The site on this bacterial MoaD/ThiS family protein posed a problem of mixed chemistry. A binder had to cover nonpolar side chains spread over strands and loops, while accommodating the backbone polar groups and charged residues among them. Nothing was tested at the bench: the structures and all effects on binding were computed predictions.

The target sequence was: MKIQAKSFFTVLSGGRPTIKVFDMPEGTTAEEVIREMKIDMSDGAIILINGRPSNEKSVLREGDDFAVMPPVSAA

The starting nanobody was: QVQLQESGGGLVQAGGSLRLSCVASGRISDNNFMVWFRQAPGKERKFVAAIFRTLIYLAESVKGRFTISRDNAKNTVHLQMNSLKPEDTAVYYCHSLSIKTDGEYWGKGTQVTVSS

A model of the two together, with the target as the first chain:
Amino acid sequence: MKIQAKSFFTVLSGGRPTIKVFDMPEGTTAEEVIREMKIDMSDGAIILINGRPSNEKSVLREGDDFAVMPPVSAA
Amino acid sequence: QVQLQESGGGLVQAGGSLRLSCVASGRISDNNFMVWFRQAPGKERKFVAAIFRTLIYLAESVKGRFTISRDNAKNTVHLQMNSLKPEDTAVYYCHSLSIKTDGEYWGKGTQVTVSS
């Protein structure tokens, strides 16, 4: 299953979004993708699957858009 | 294709205010992360502020002085800059990032100069 993931955490540092494509097993969750992206979730994150708010336990499907945004407090 | 155009820059005394506008010529949706960056001569580009739907992000150096807002009906993002300081002197760029597509757009920038 191929997942294109975007992280917007690096934008707050003046950079561009991090964009990666992962080949992950079916049943992969959002938190597993976040771990592969090496994103620190200790302050939380905003998870969007196909543009809709989701949580770290949400299961991804083939062709899903995955985006992770920093928490407002991290700005 | 989307084009971004900034306006509202200029020369202002320290303690003054300016209001920047960024007008998009094409469709901007609530899937677009709208960002203001600034770049001083010889320095790296730095994050200033961003808005995504109801989420507002502000750099620590501008909290309490700058506000960001978005008017979706006019495809416009505003940066209200108050209590300006000489260190705010930079070219300010508007930037659009999509959470769904590879669409990424930059404005040409507007100069802000704050004199003491």
């Amino acid at each position: 299953m191929k997942i294109q993931a975007k992280s917007f955490f690096t934008v707050l540092s003046g950079g561009r979004p991090t964009i990666k494509v992962f080949d992950m097993p079916e049943g992969t969750t959002a938190e597993e993708v976040i771990r592969e992206m090496k994103i620190d979730m200790s302050d939380g994150a905003i998870i969007l699957i196909n543009g809709r708010p989701s949580n770290e336990k949400s299961v991804l499907r083939e062709g899903d858009d995955f985006a992770v945004m920093p928490p407002v407090s991290a700005a | 294709q989307v084009q971004l155009q900034e306006s509202g820059g200029g020369l202002v005394q320290a303690g003054g205010s300016l209001r920047l506008s960024c007008v998009a010529s094409g469709r901007i949706s609530d899937n677009n992360f709208m960002v203001w960056f600034r770049q001083a001569p010889g320095k790296e580009r730095k994050f200033v502020a961003a808005i995504f739907r109801t989420l507002i992000y502000l750099a620590e150096s501008v909290k309490g002085r700058f506000t960001i807002s978005r008017d979706n009906a006019k495809n416009t993002v505003h940066l209200q800059m108050n209590s300006l300081k000489p260190e705010d002197t930079a070219v300010y760029y508007c930037h659009s990032l999509s959470i769904k597509t590879d669409g990424e757009y930059w404005g040409k920038g507007t100069q802000v100069t704050v004199s003491s």

Numbering here is sequential along each chain and follows no antibody scheme. A script chose the replacements, and each candidate was built on and compared with the best design so far, the baseline.

The first candidate carried Y57W in CDR2 and I99V in CDR3. Y57 had lain against target L12, P70, V72 and A75, hydrogen bonding to the P70 backbone, while I99 touched target F8. The pair ranked higher and became the baseline. W57 exchanged target A75 for M69 and bonded to the backbones of both P70 and P71, and V99 added target L48 and A67. The larger indole plausibly anchored CDR2 better, though either replacement could have supplied the gain.

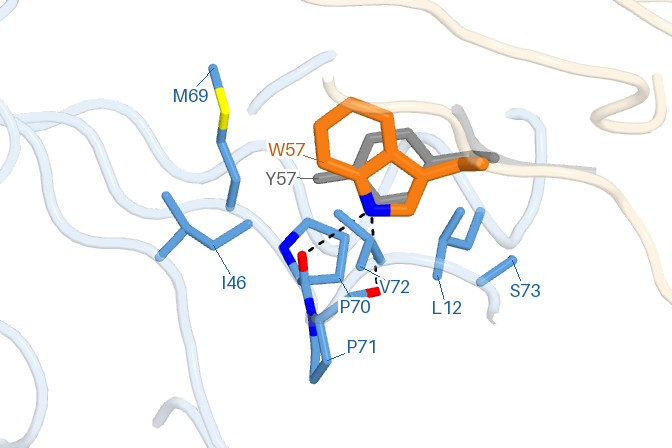
Y57W near target L12, M69, P70 and P71, with the old side chain gray, the new one orange and target residues blue. Throughout, dashed lines are the polar contacts of just the one model drawn; the text goes by what most predictions agree on, which may be fewer bonds.

F52L in CDR2 came with K100F and D102T in CDR3. F52 had covered target L48 and M69, K100 lay along target N50 and G51, and D102 hydrogen bonded to target Q4. This candidate ranked lower. L52 kept only target M69, F100 added target D65, and T102 gave up the hydrogen bond, just grazing target K6. Binder V99 also left target L48, so uncovering that leucine was a likely cost.

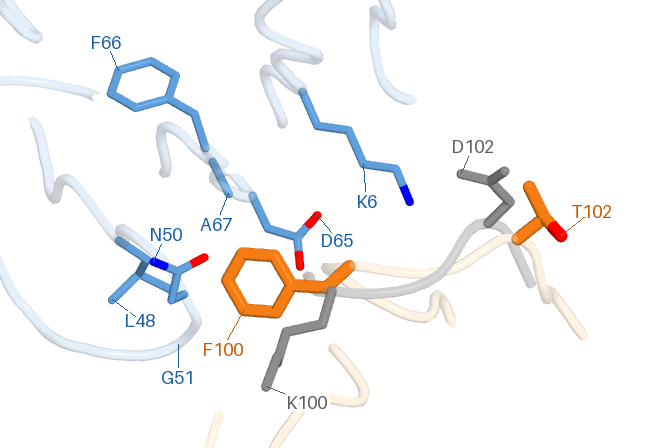
K100F and D102T beside target K6, N50, G51 and D65.

V35A, L58Q and S98L changed one residue in each CDR. V35 had touched target V11, L58 had no steady partner, and the S98 backbone bonded to target K6. Together they were predicted to diminish binding sharply. No reliable complex emerged, leaving no contacts from which to assign blame.

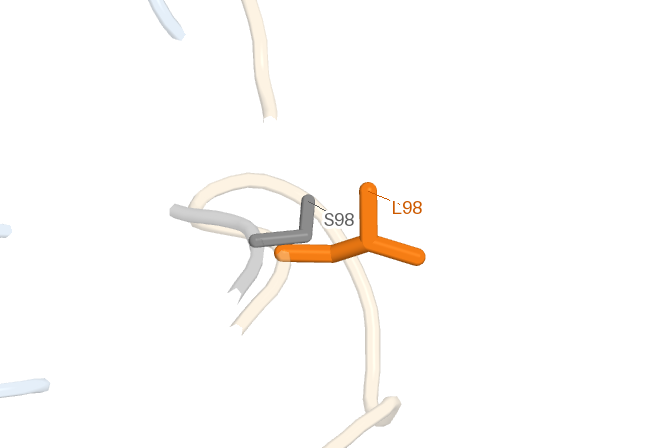
The binder's S98L replacement, with no target residue near enough to draw.

Within CDR1, N31F and F33W replaced an asparagine that skimmed target G51 and a phenylalanine seated on target F8, V11 and M69. The candidate ranked better, and both were carried forward. F31 settled onto target G51, and W33 extended its predecessor's contacts to target P70, against which binder W57 stopped packing. Broader aromatic coverage probably helped, although the two contributions could not be separated.

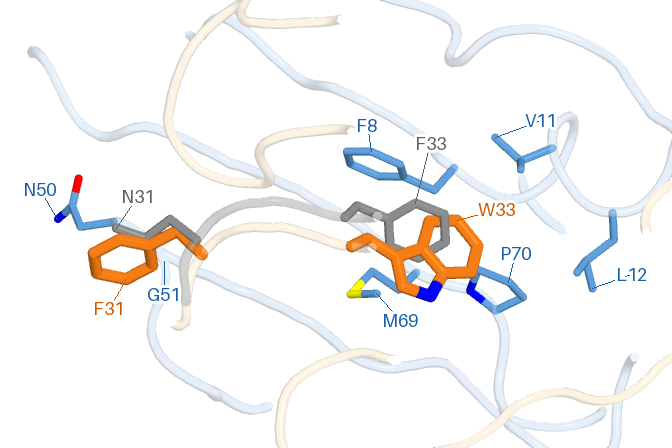
F33W and N31F with target F8, V11, G51, M69 and P70.

Next came F31L and F52D, at the rings resting on target G51 and on target L48 and M69, respectively. The result ranked far below the baseline and had no dependable binding pose. Burying a carboxylate against leucine and methionine costs it its hydration, which made D52 a reasonable suspect, but L31 may have contributed.

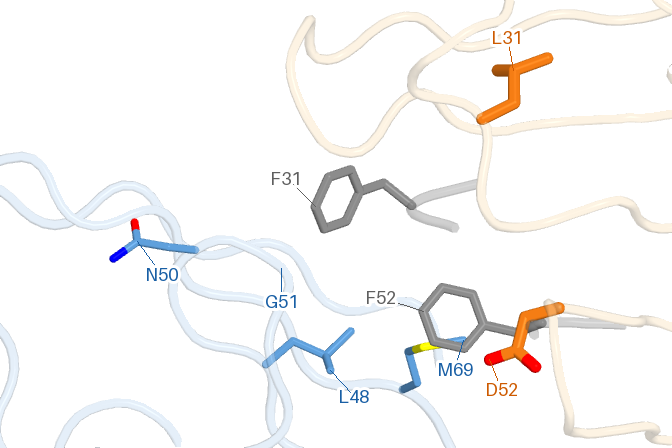
F52D and F31L laid onto the earlier design's pose, near target L48, G51 and M69.

W33L was paired with L97F in CDR3. W33 had spanned target F8, V11, M69 and P70, and L97 met target F8, V11 and P17. The combination was predicted to be harmless but no improvement, so the baseline stood. L33 retained target F8 and M69, and F97 only target P17. New hydrogen bonds from the backbones of binder I56 and L58 to target S73 may have offset the lost packing.

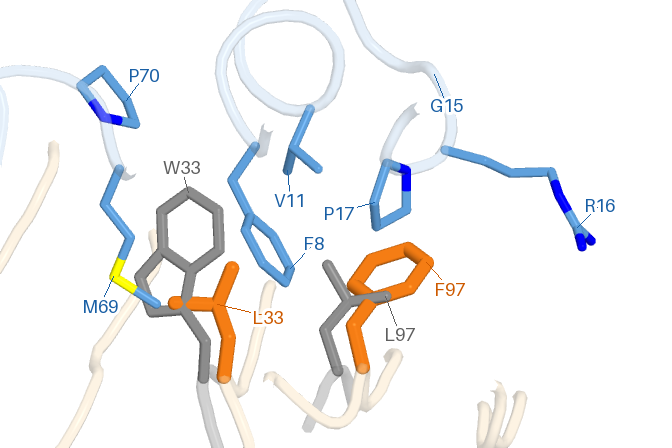
W33L and L97F among target F8, V11, P17 and M69.

In CDR2, F52E, L55E and I56L were tried together. F52 had sat on target L48 and M69, and L55 on target V72, which I56 only brushed. These replacements were expected to reduce affinity greatly, and the nanobody could not be placed with confidence. Two carboxylates facing a nonpolar surface offered the simplest explanation.

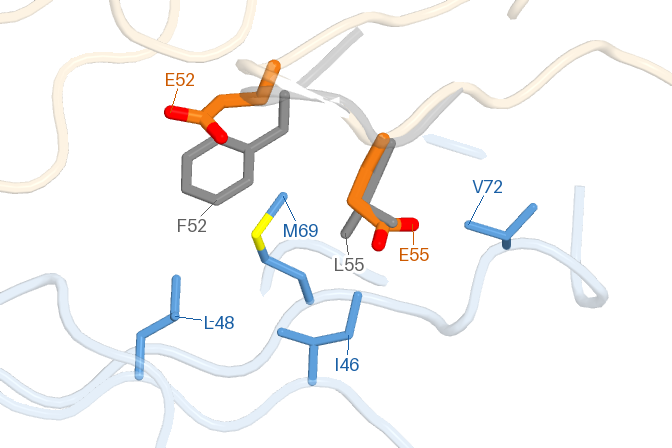
F52E and L55E superposed on the earlier design's pose, with target I46, L48, M69 and V72.

Another candidate combined F31L with L58F. F31 had rested on target G51, while L58 scarcely reached target A75. It ranked far worse. L31 kept only a glancing contact with target G51, F58 made an equally faint one with target S73, and binder W57 shifted from target I46 and A75 toward L12 and P70. These modest changes did not readily explain so large a drop.

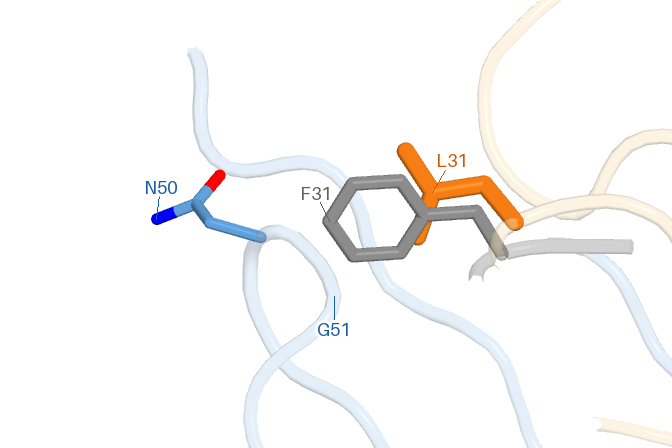
F31L next to target N50 and G51.

R53S, L55W and W57I reworked CDR2. R53 had bonded to the backbone of target G51, and L55 touched target V72. W57 covered target I46, M69, V72 and A75 while bonding to the P70 and P71 backbones. The set was predicted to be very harmful, and no trustworthy pose was obtained. Removing two side chains that gripped the target's backbone probably mattered, though the added bulk at binder position 55 could also have interfered.

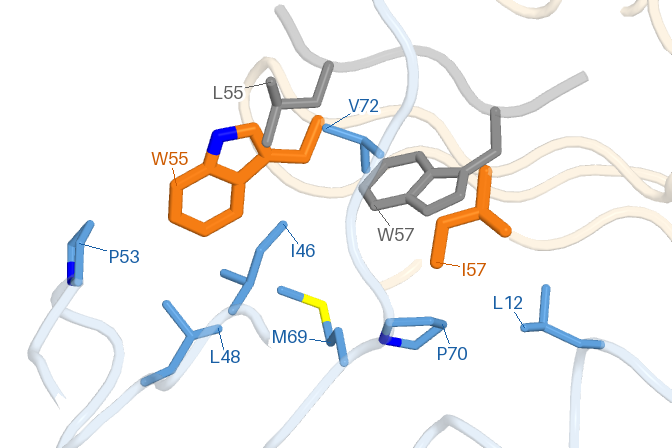
W57I and L55W with target L12, I46, M69, P70 and V72.

L58I and E104R altered a leucine at the fringe of target A75 and a CDR3 glutamate salt-bridged to target R16. This pair ranked lower. I58 remained peripheral, whereas R104 lay against target P17 with its positive charge close to R16. Turning an attraction into a repulsion was the likeliest cause.

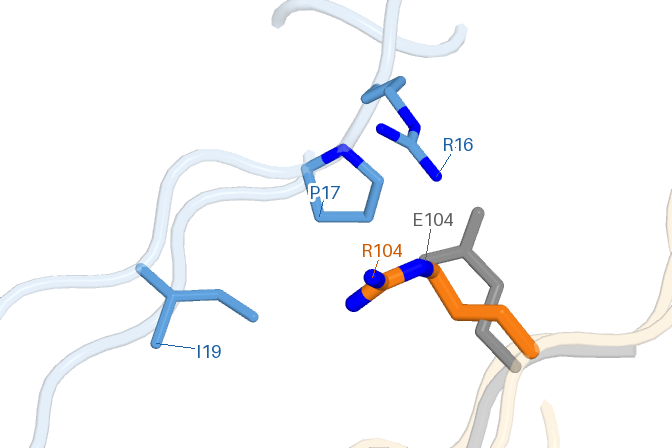
E104R alongside target R16, P17 and I19.

L97V, V99I and D102T all fell in CDR3. L97 had contacted target F8, V11 and P17, V99 touched target F8 and L48, and D102 bonded to target Q4. The trio was expected to enhance affinity and became the baseline, restoring the original isoleucine at 99. V97 kept the leucine's partners, I99 held target F8 and made a backbone hydrogen bond to K6, and T102 nestled against target K6, P17 and I19. Threonine's methyl group may have suited that partly nonpolar patch, but D102T had also appeared in a lower-ranked candidate and was never tried alone.

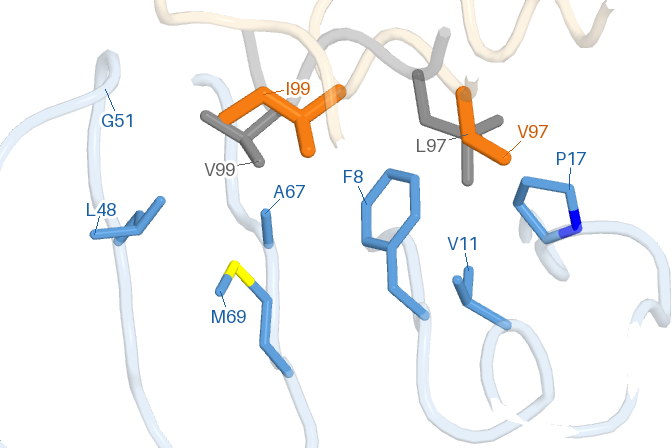
V99I and L97V near target F8, V11, P17 and L48.

K100F was then made by itself, at a lysine whose backbone now bonded to target K6. It was predicted to diminish binding. F100 preserved that bond and spread over target N50, G51 and D65, but binder T102 lost its contact with target K6. A phenyl ring was perhaps a poor match for this polar, acidic edge, despite the extra contact.

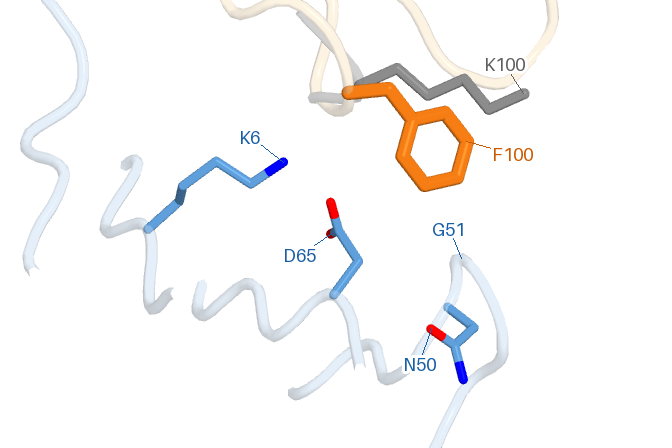
K100F with target K6, N50, G51 and D65.

F52I and S98T replaced the ring over target L48 and M69 and a serine that now just grazed target F8. The candidate ranked much lower. T98 stayed marginal, and I52 reached target M69 but not L48. Leucine had fallen short in the same way, suggesting that a branched aliphatic side chain could not bridge the two as phenylalanine did.

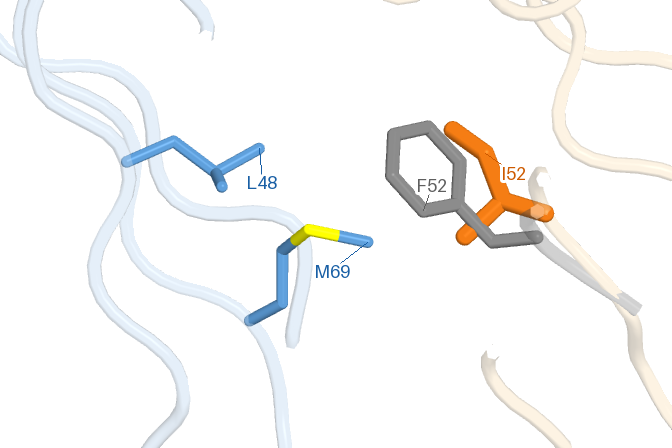
F52I facing target L48 and M69.

On its own, S98H changed that same serine at the margin of target F8. It was predicted to boost binding and was adopted. H98 itself still hardly met the target, but binder W33 gained target L12 and binder I99 gained target M69. The histidine's own contacts did not explain the improvement, which may have come indirectly through the conformation of CDR3.

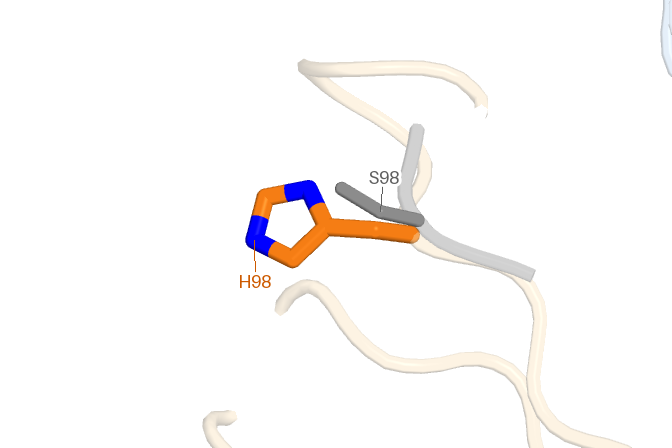
S98H on the binder, with no target residue close enough to be shown.

R53G and L58P involved the arginine bonded to the backbone of target G51 and the leucine skirting target A75. They ranked far worse than the baseline. G53 had no stable contact, P58 remained at the edge, and the newly gained contacts of binder W33 and I99 disappeared. Besides the lost hydrogen bond, glycine's flexibility or proline's rigidity could have disturbed CDR2.

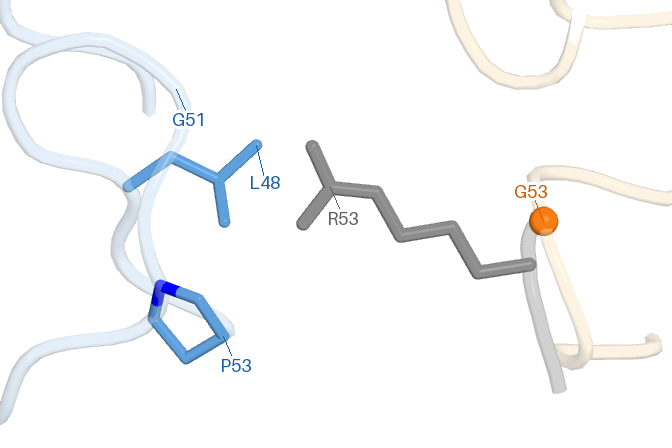
R53G near target L48, G51 and P53.

I99Y was combined with T102S. I99 had fitted against target F8, L48 and M69, with a backbone bond to K6, and T102 touched target K6, F8, P17 and I19. The pair was expected to reduce affinity substantially. Y99 kept the bond but traded target M69 for A67, and S102 retained only target P17. Both the missing methyl group and the bulkier ring could have spoiled the fit.

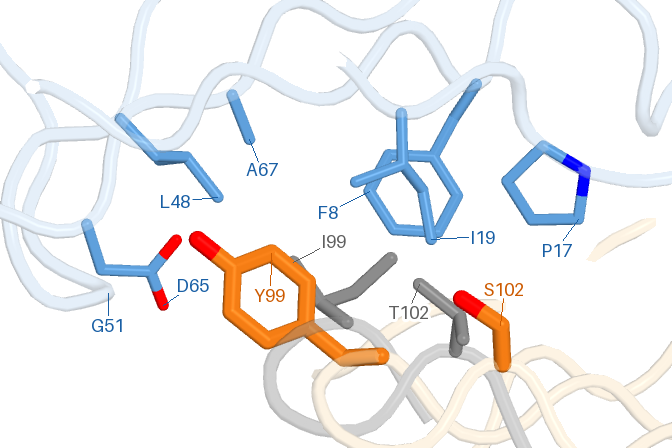
I99Y and T102S with target F8, P17, I19, L48 and A67.

I99Y was also tried with W33L, replacing that same isoleucine and the tryptophan spanning target F8, V11, L12, M69 and P70. This candidate ranked far lower. Y99 reached target G51, D65 and A67 and bonded to the G51 backbone, while L33 held only target V11. Neither now covered target M69, and contacts at the polar edge apparently could not compensate. Since W33L had been tolerated in another setting, the tyrosine or the combination was the stronger suspect.

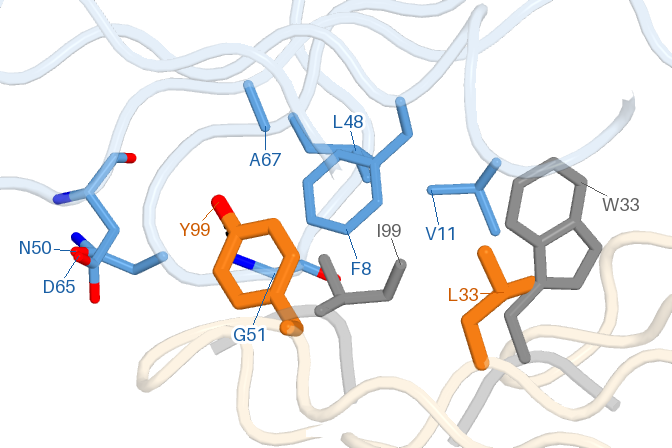
I99Y and W33L among target F8, V11, L48, G51 and D65.

The best design was therefore the baseline established by S98H, carrying N31F, F33W, Y57W, L97V, S98H and D102T. It ranked far higher than the starting nanobody, and its interface was predicted with confidence.

Its sequence was: QVQLQESGGGLVQAGGSLRLSCVASGRISDFNWMVWFRQAPGKERKFVAAIFRTLIWLAESVKGRFTISRDNAKNTVHLQMNSLKPEDTAVYYCHSVHIKTTGEYWGKGTQVTVSS

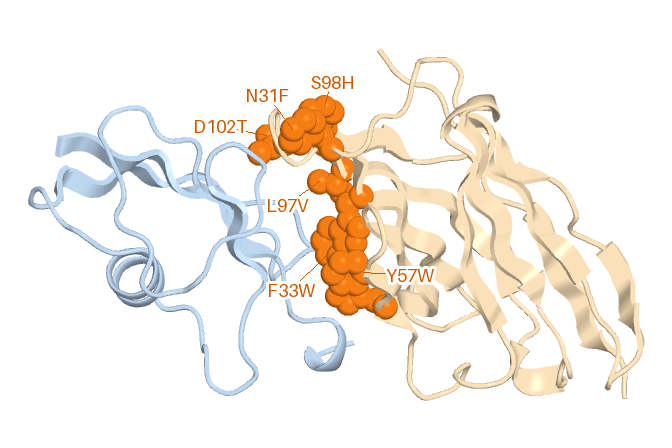
The whole final complex, with the target pale blue, the binder pale orange and side chains differing from the start as orange spheres.

Overall, the predictions favored broad aromatic coverage of the target's nonpolar surface. Binder W33, F52 and W57 converged on target M69, with W33 extending to target F8 and V11, F52 to target L48, and W57 to target I46 and V72. The binder's framework residues F37 and F47 closed around target L12, and its F31 rested on target G51. In CDR3, the preferred combination was compact and branched: V97, I99 and T102, all touching target F8. Histidine was favored at binder position 98, the only gain traced to a single replacement.

The favored polar anchors were binder R53 and W57 bonding to the target's backbone, the CDR3 backbone bonding to target K6, and binder E104 pairing with target R16. Although most of the evidence came from combined replacements, the predictions argued against giving the binder acids at 52 or 55, aliphatic residues at 52, tyrosine at 99, phenylalanine at 100 or a positive charge at 104, and against removing its hydrogen bond donors at 53 and 57.